Client: The target is archaeal ribonuclease P protein component 1: MITADNIVSHEFIGLHTEIIQSTNPQVVGLNGRIINETKSMFSINTEKGVKSIAKSTNSWKFSIGGKEIVIAGSKITKRPFDRIGGKA

The starting nanobody is: QVQLVESGGGLVQAGGSLRLSCAASGSDISNANIGWYRQAPGKQRELVAAITGADTIYYADSVKGRFTISRGNAKNTVYLQMNSLSVEDTAVYYCAAQDLDPGVFILSAEDFNYWGQGTQVTVSS

Computed backbone of the complex, before any changes:
Amino acid sequence: MITADNIVSHEFIGLHTEIIQSTNPQVVGLNGRIINETKSMFSINTEKGVKSIAKSTNSWKFSIGGKEIVIAGSKITKRPFDRIGGKA
Amino acid sequence: QVQLVESGGGLVQAGGSLRLSCAASGSDISNANIGWYRQAPGKQRELVAAITGADTIYYADSVKGRFTISRGNAKNTVYLQMNSLSVEDTAVYYCAAQDLDPGVFILSAEDFNYWGQGTQVTVSS
């Protein structure tokens, strides 16, 4: 079952995502598969090429486990190791 | 136990506006994800708009640019401003709440824990 704890601990590489809200309206609707993740950035393979996009200024829609889930980028700004491992 | 109470529904002519309110009692929902759903006769309940505890806002495509969701200053009330209403907006509107981590919102109705009784919105031509 998808929960708040397992969603924010989920590995995002390989998932398709869409930006549904942003401080930069020009990136709303940008979508693609996440191919790399750092503390602050997703690298997203879009139809127009790979884009490096800040996490925290955007809200991200994912399809996980047959559900659509929206996550504020500020909730996932830790490095994948720190987020998945529970490091404070 | 949270109780959610919708208000502001009624009869309105096409092109008009209504403002729905969702007030919570019994518990603090200031960090809860709040969604407005609607159900027209013979249709499935559909998500119209949502605001998360981290103030991420979602709109269904059918209402973008016409509807605005917001929280009141105390954040225990959520509003839905509905402008440029048409007959297709006629439905019972439900307020619903998810008690999830702020900034994480699951769109499916089965993941909402608390539901209001609904308020009727009727748009006449």
């Amino acid at each position: 079952m998808i929960t708040a704890d397992n969603i924010v601990s989920h590995e995002f590489i390989g998932l398709h995502t869409e930006i549904i809200q942003s401080t930069n309206p020009q990136v709303v609707g940008l979508n693609g598969r996440i191919i790399n993740e750092t503390k602050s950035m997703f690298s997203i393979n879009t139809e127009k090429g790979v884009k490096s996009i800040a996490k925290s200024t955007n809200s991200w829609k994912f399809s996980i486990g047959g559900k659509e889930i929206v996550i504020a980028g500020s909730k996932i700004t830790k490095r994948p190791f720190d987020r998945i491992g529970g490091k404070a | 136990q949270v109780q959610l109470v919708e208000s502001g529904g009624g009869l309105v002519q096409a092109g008009g506006s209504l403002r729905l309110s969702c007030a919570a009692s019994g518990s603090d929902i200031s960090n809860a994800n709040i969604g407005w759903y609607r159900q027209a006769p013979g249709k499935q309940r559909e998500l119209v708009a949502a605001i998360t505890g981290a103030d991420t806002i979602y709109y269904a495509d059918s209402v973008k640019g016409r509807f605005t969701i917001s929280r009141g200053n105390a954040k225990n009330t959520v509003y839905l401003q509905m402008n440029s209403l048409s007959v297709e907006d006629t439905a019972v509107y439900y307020c619903a709440a998810q008690d999830l981590d702020p900034g994480v919102f699951i769109l499916s109705a089965e993941d909402f824990n608390y539901w209001g009784q609904g308020t009727q919105v009727t748009v006449s031509s």

Consultant: None of these binders has been made or assayed, so structures and outcomes alike are predictions.

Client: Numbering sequentially along each chain, the first candidate puts Phe105Tyr and Leu107Phe into the binder's CDR3. The original residues lie against target Val70 and Glu68, respectively, and hydrogen-bond to them backbone to backbone. What happens?

Consultant: It ranks worse than the start, with no reliable predicted placement on the target. Larger side chains may disturb this backbone pairing, though either substitution could be responsible.

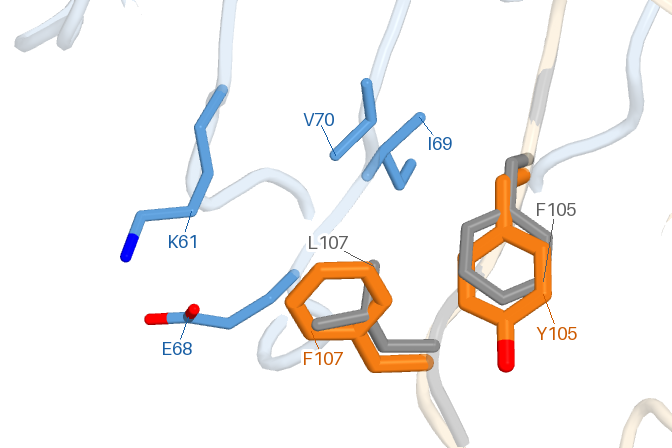
Phe105Tyr and Leu107Phe, with old side chains gray, new ones orange, and target Lys61, Glu68, Ile69 and Val70 blue. Dashes in these pictures mark polar contacts in a single prediction; some don't hold up in repeat predictions, and the text doesn't count them.

Client: What about Gly103Gln with Ser108Tyr? In CDR3, Gly103 hydrogen-bonds to the backbone of target Ala72, while Ser108 grazes target Lys67.

Consultant: The pair is expected to hurt, and its contacts are uncertain. Perhaps the backbone's close approach at 103 leaves little room for a side chain.

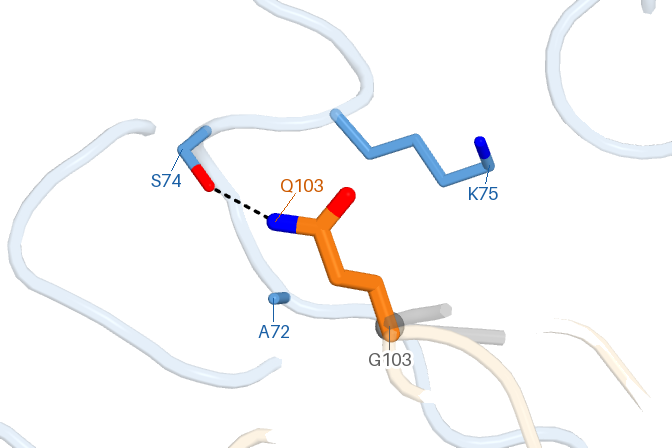
Gly103Gln beside target Ala72, Ser74 and Lys75.

Client: And Asp101Ser with Ile106Thr? In the same loop, Asp101 forms a salt bridge with target Lys75, and Ile106 rests on target Lys67 and Ile69.

Consultant: This ranks worse, and no dependable complex emerges. Removing a complementary charge or making a hydrophobic contact more polar could each account for it.

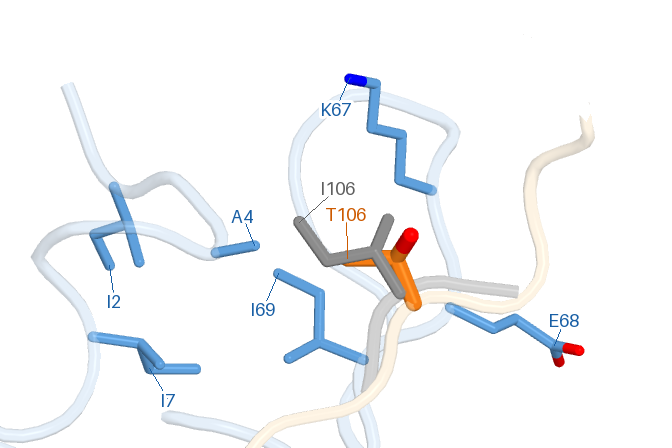
Ile106Thr with target Ile2, Ile7, Lys67 and Ile69.

Client: Suppose Ile106Ala shortens that same side chain, while Glu110Lys replaces a CDR3 residue salt-bridged to target Lys67.

Consultant: The start ranks better than this candidate, whose position on the target is unresolved. Alanine probably gives up packing, and the new lysine may repel target Lys67.

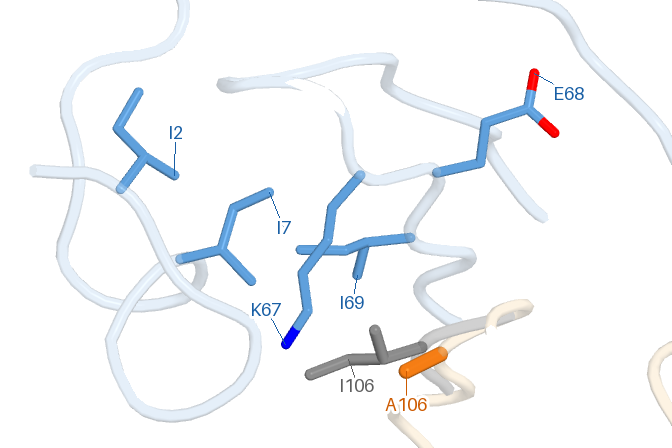
Ile106Ala near target Ile2, Ile7, Lys67 and Ile69.

Client: How do Val104Trp and Ile106Tyr fare? Binder Val104 touches Ile7 in a target helix, while Ile106 covers Lys67 and Ile69 on a target strand.

Consultant: Together they are expected to hurt. There is no trustworthy arrangement to inspect, but one or both rings may be too bulky here.

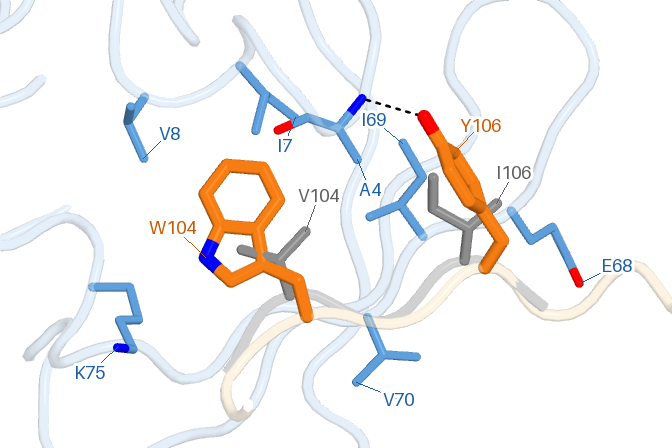
Val104Trp and Ile106Tyr among target Ala4, Ile7, Val8, Ile69 and Lys75.

Client: Next come Thr56Tyr and Glu110Tyr. Thr56, in CDR2, sits against target Ser59 and hydrogen-bonds to it, and Glu110 pairs with target Lys67.

Consultant: The candidate ranks worse and cannot be placed with confidence. Tyrosine might overfill the space at 56, and it cannot supply the negative charge at 110.

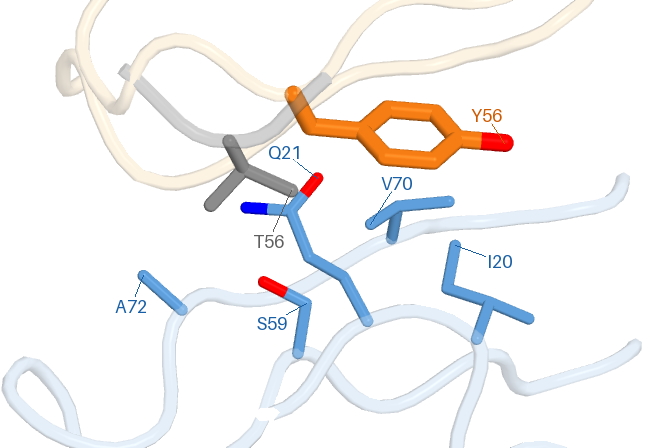
Thr56Tyr with target Ile20, Gln21, Ser59 and Val70.

Client: What does Asp111Leu do alone? This CDR3 aspartate also makes a salt bridge to target Lys67.

Consultant: It is expected to hurt, leaving the binding geometry in doubt. Leucine presumably surrenders the charge pairing without offering enough in return.

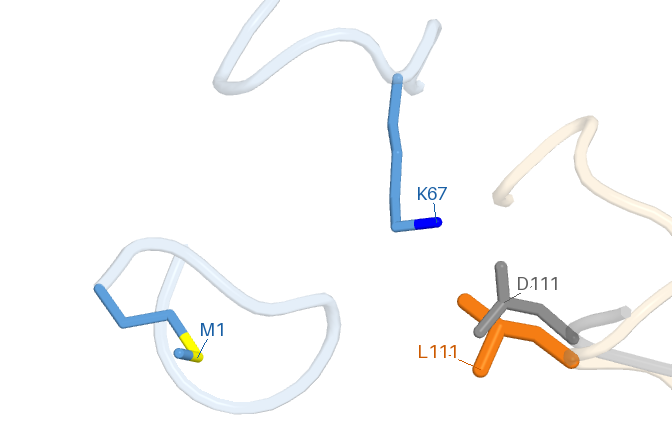
Asp111Leu near target Met1 and Lys67.

Client: And Leu107Tyr alone, where the leucine lies against target Glu68 and pairs with its backbone?

Consultant: That ranks worse, with no clear docking arrangement. Taken with the earlier phenylalanine, it suggests that a rigid ring fits this strand less well than leucine does.

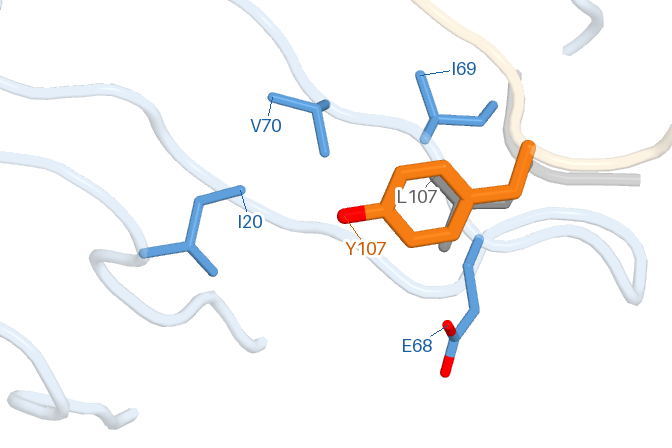
Leu107Tyr alongside target Ile20, Glu68, Ile69 and Val70.

Client: Consider Thr56Ser with Gly103Thr. The threonine being replaced contacts target Ser59, and the glycine bonds to the backbone of target Ala72.

Consultant: These substitutions are expected to hurt, and the interface is too uncertain to describe. Serine keeps a hydroxyl but may lose packing, while threonine at 103 could crowd the backbone, as suspected for glutamine.

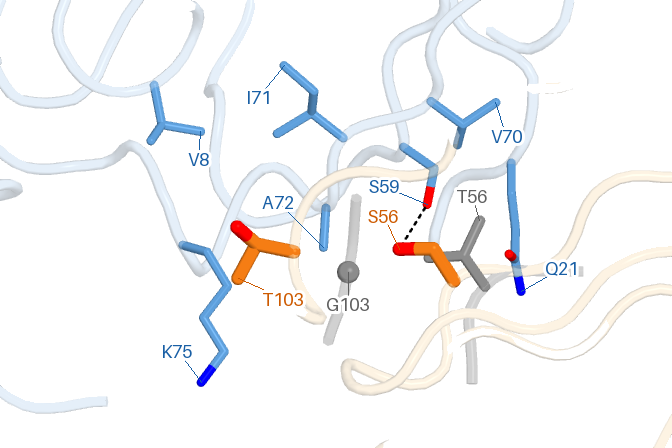
Thr56Ser and Gly103Thr with target Gln21, Ser59, Val70 and Ala72.

Client: What of Ser108Trp, given that the serine only brushes target Lys67?

Consultant: It ranks worse, so the start remains the incumbent. No convincing bound structure is available to explain why, though the loop may accommodate large rings poorly here.

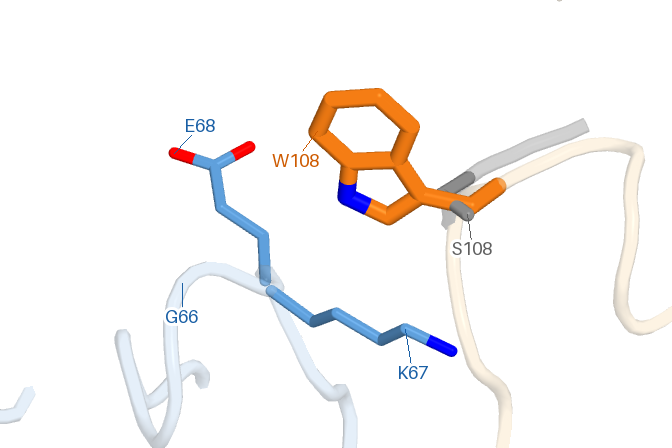
Ser108Trp beside target Gly66, Lys67 and Glu68.

Client: How about Phe105Met alone? The phenylalanine leans on target Val70 and shares a backbone hydrogen bond with it.

Consultant: This ranks better and becomes the incumbent. Met105 keeps the backbone bond but no longer packs appreciably against target Val70, so the contacts do not explain the gain. A flexible side chain might let the backbones settle together more easily than an aromatic one does.

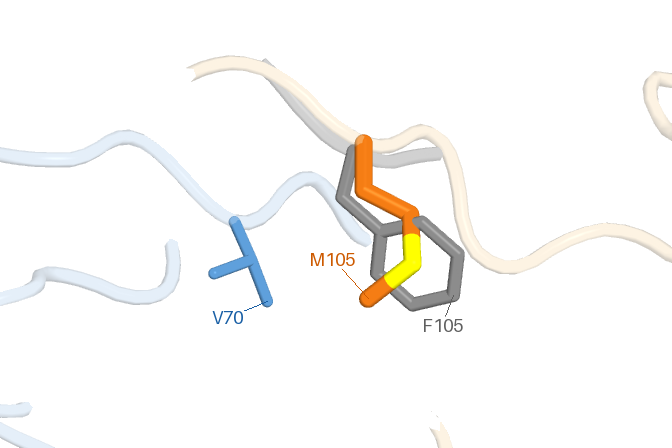
Phe105Met next to target Val70.

Client: On that background, Asp101Gly and Asp111Gly replace the salt-bridge partners of target Lys75 and Lys67. What follows?

Consultant: The pair ranks worse and is dropped. Neither glycine holds a lasting target contact, although binder Ile106 gains packing against target Ile2. Losing the salt bridges is the likely cost, possibly compounded by a floppier loop.

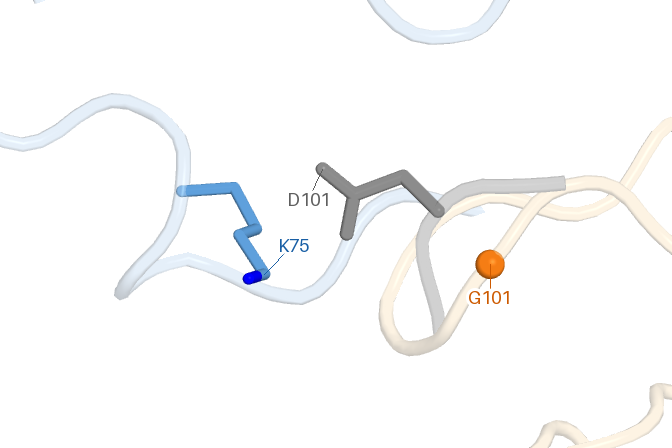
Asp101Gly with target Lys75.

Client: Then take Val104Ile with Phe112Gln. In the incumbent, Val104 only skims target Ile7, Val8, Ile69, Val70 and Ile71, and CDR3's Phe112 has no persistent target contact.

Consultant: This combination is expected to help, and both substitutions carry forward. Ile104 nestles against target Ile7 and Ile71, Gln112 still makes no consistent contact, and binder Tyr58 gains a hydrogen bond to target Lys61. Isoleucine's extra carbon plausibly fills a hydrophobic gap between helix and strand that tryptophan would overfill, but a contribution from Gln112 cannot be excluded.

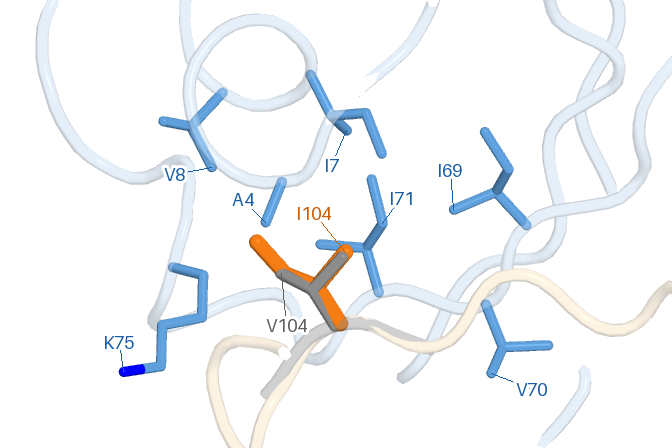
Val104Ile among target Ile7, Val8, Ile69, Ile71 and Lys75.

Client: What about Ala54Leu and Ile57Arg in CDR2? Ala54 lightly touches target Ala72, and Ile57 has a backbone hydrogen bond to target Gln21.

Consultant: The candidate ranks better and takes over as incumbent. Leu54 makes only glancing contact with target Ala72, Ser74 and Lys75, and Arg57 preserves the backbone bond. Elsewhere, binder Ile104 now packs against target Lys75. The loops may seat a little differently, but the contacts single out neither substitution.

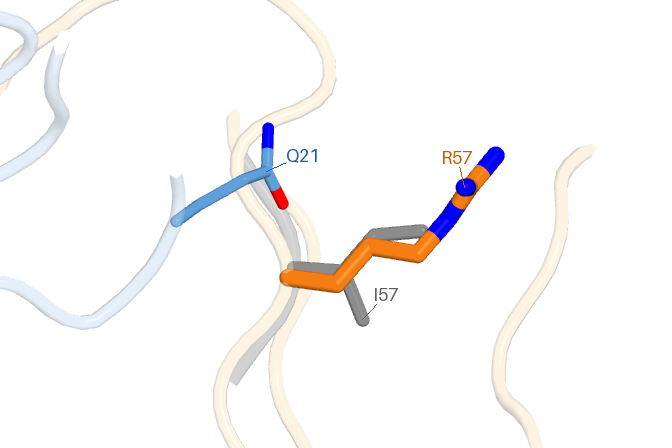
Ile57Arg beside target Gln21.

Client: How does Leu100Met with Leu107Lys compare? In CDR3, Leu100 rests on target Ala4, while Leu107 now lies against target Glu68 and Val70, keeping its backbone bond.

Consultant: It ranks worse, so the incumbent stands. Met100 reaches target Thr3 as well as Ala4. Lys107 retains the backbone bond and packing with target Glu68 and adds a salt bridge to it, but leaves target Val70 and sits near the positive charge of target Lys61. Binder Tyr58 also loses its hold on target Lys61 and Val70. Repulsion and lost packing probably outweigh the new bridge, although the methionine's effect is not isolated.

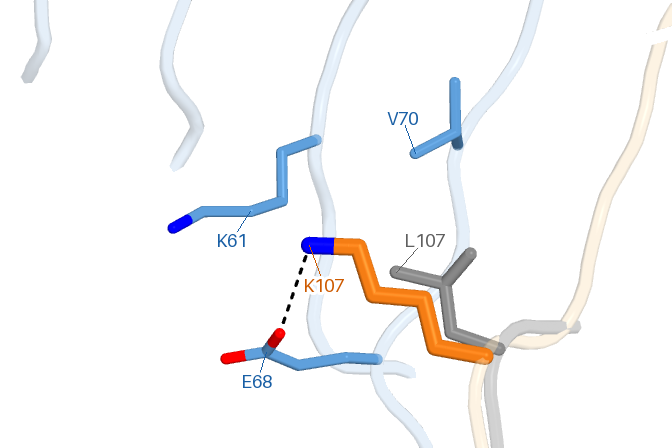
Leu107Lys with target Lys61, Glu68 and Val70.

Client: And Tyr58Val with Asp111Tyr? In CDR2, Tyr58 covers target Ile20, Lys61 and Val70 and hydrogen-bonds to that lysine, while Asp111 pairs with target Lys67.

Consultant: The ranking is about level, and the incumbent stays. Val58 keeps only target Val70, while Tyr111 trades the salt bridge for packing against target Ile2 and Lys67. Binder Thr56 gains contact with target Gln21, and binder Ile106 loses its packing against target Lys67. The ring at 111 may compensate in a way leucine and glycine cannot, or the two substitutions may offset each other.

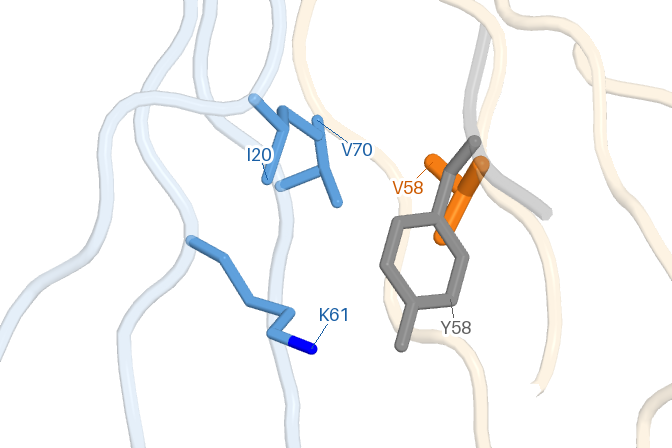
Tyr58Val near target Ile20, Lys61 and Val70.

Client: Which design ranks best overall?

Consultant: The one carrying Ala54Leu, Ile57Arg, Val104Ile, Phe105Met and Phe112Gln. It ranks far better than the start and has a confidently predicted interface. Its sequence is: QVQLVESGGGLVQAGGSLRLSCAASGSDISNANIGWYRQAPGKQRELVAAITGLDTRYYADSVKGRFTISRGNAKNTVYLQMNSLSVEDTAVYYCAAQDLDPGIMILSAEDQNYWGQGTQVTVSS

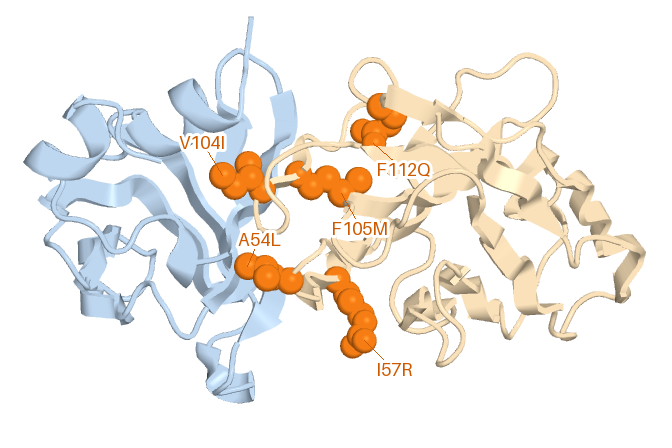
The final complex, with the target pale blue, the binder pale orange, and side chains that differ from the start as orange spheres.

Client: So what does this target want from a binder?

Consultant: The predictions favor a CDR3 that runs along the target's strand, with binder positions 103, 105 and 107 bonded to the backbones of target Ala72, Val70 and Glu68. Glycine, methionine and leucine suit those positions, respectively. Between them, isoleucines at 104 and 106 cover the hydrophobic surface around target Ile7, Ile69 and Ile71, while binder Leu100 meets target Ala4.

Acidic side chains are favored at binder 101, facing target Lys75, and at 110 and 111, facing target Lys67, though tyrosine may serve at 111. In CDR2, Thr56 and Tyr58 combine packing with hydrogen bonds to target Ser59 and Lys61, and positions 55 and 57 make backbone hydrogen bonds to target Gln21.

The clearest things to avoid in the binder are tyrosine at 107, tryptophan at 108 and leucine at 111. Paired substitutions also argue, less directly, against replacing Gly103 or Thr56, putting large rings at 104 or 106, shrinking Ile106, and placing positive charge beside target Lys61 or Lys67.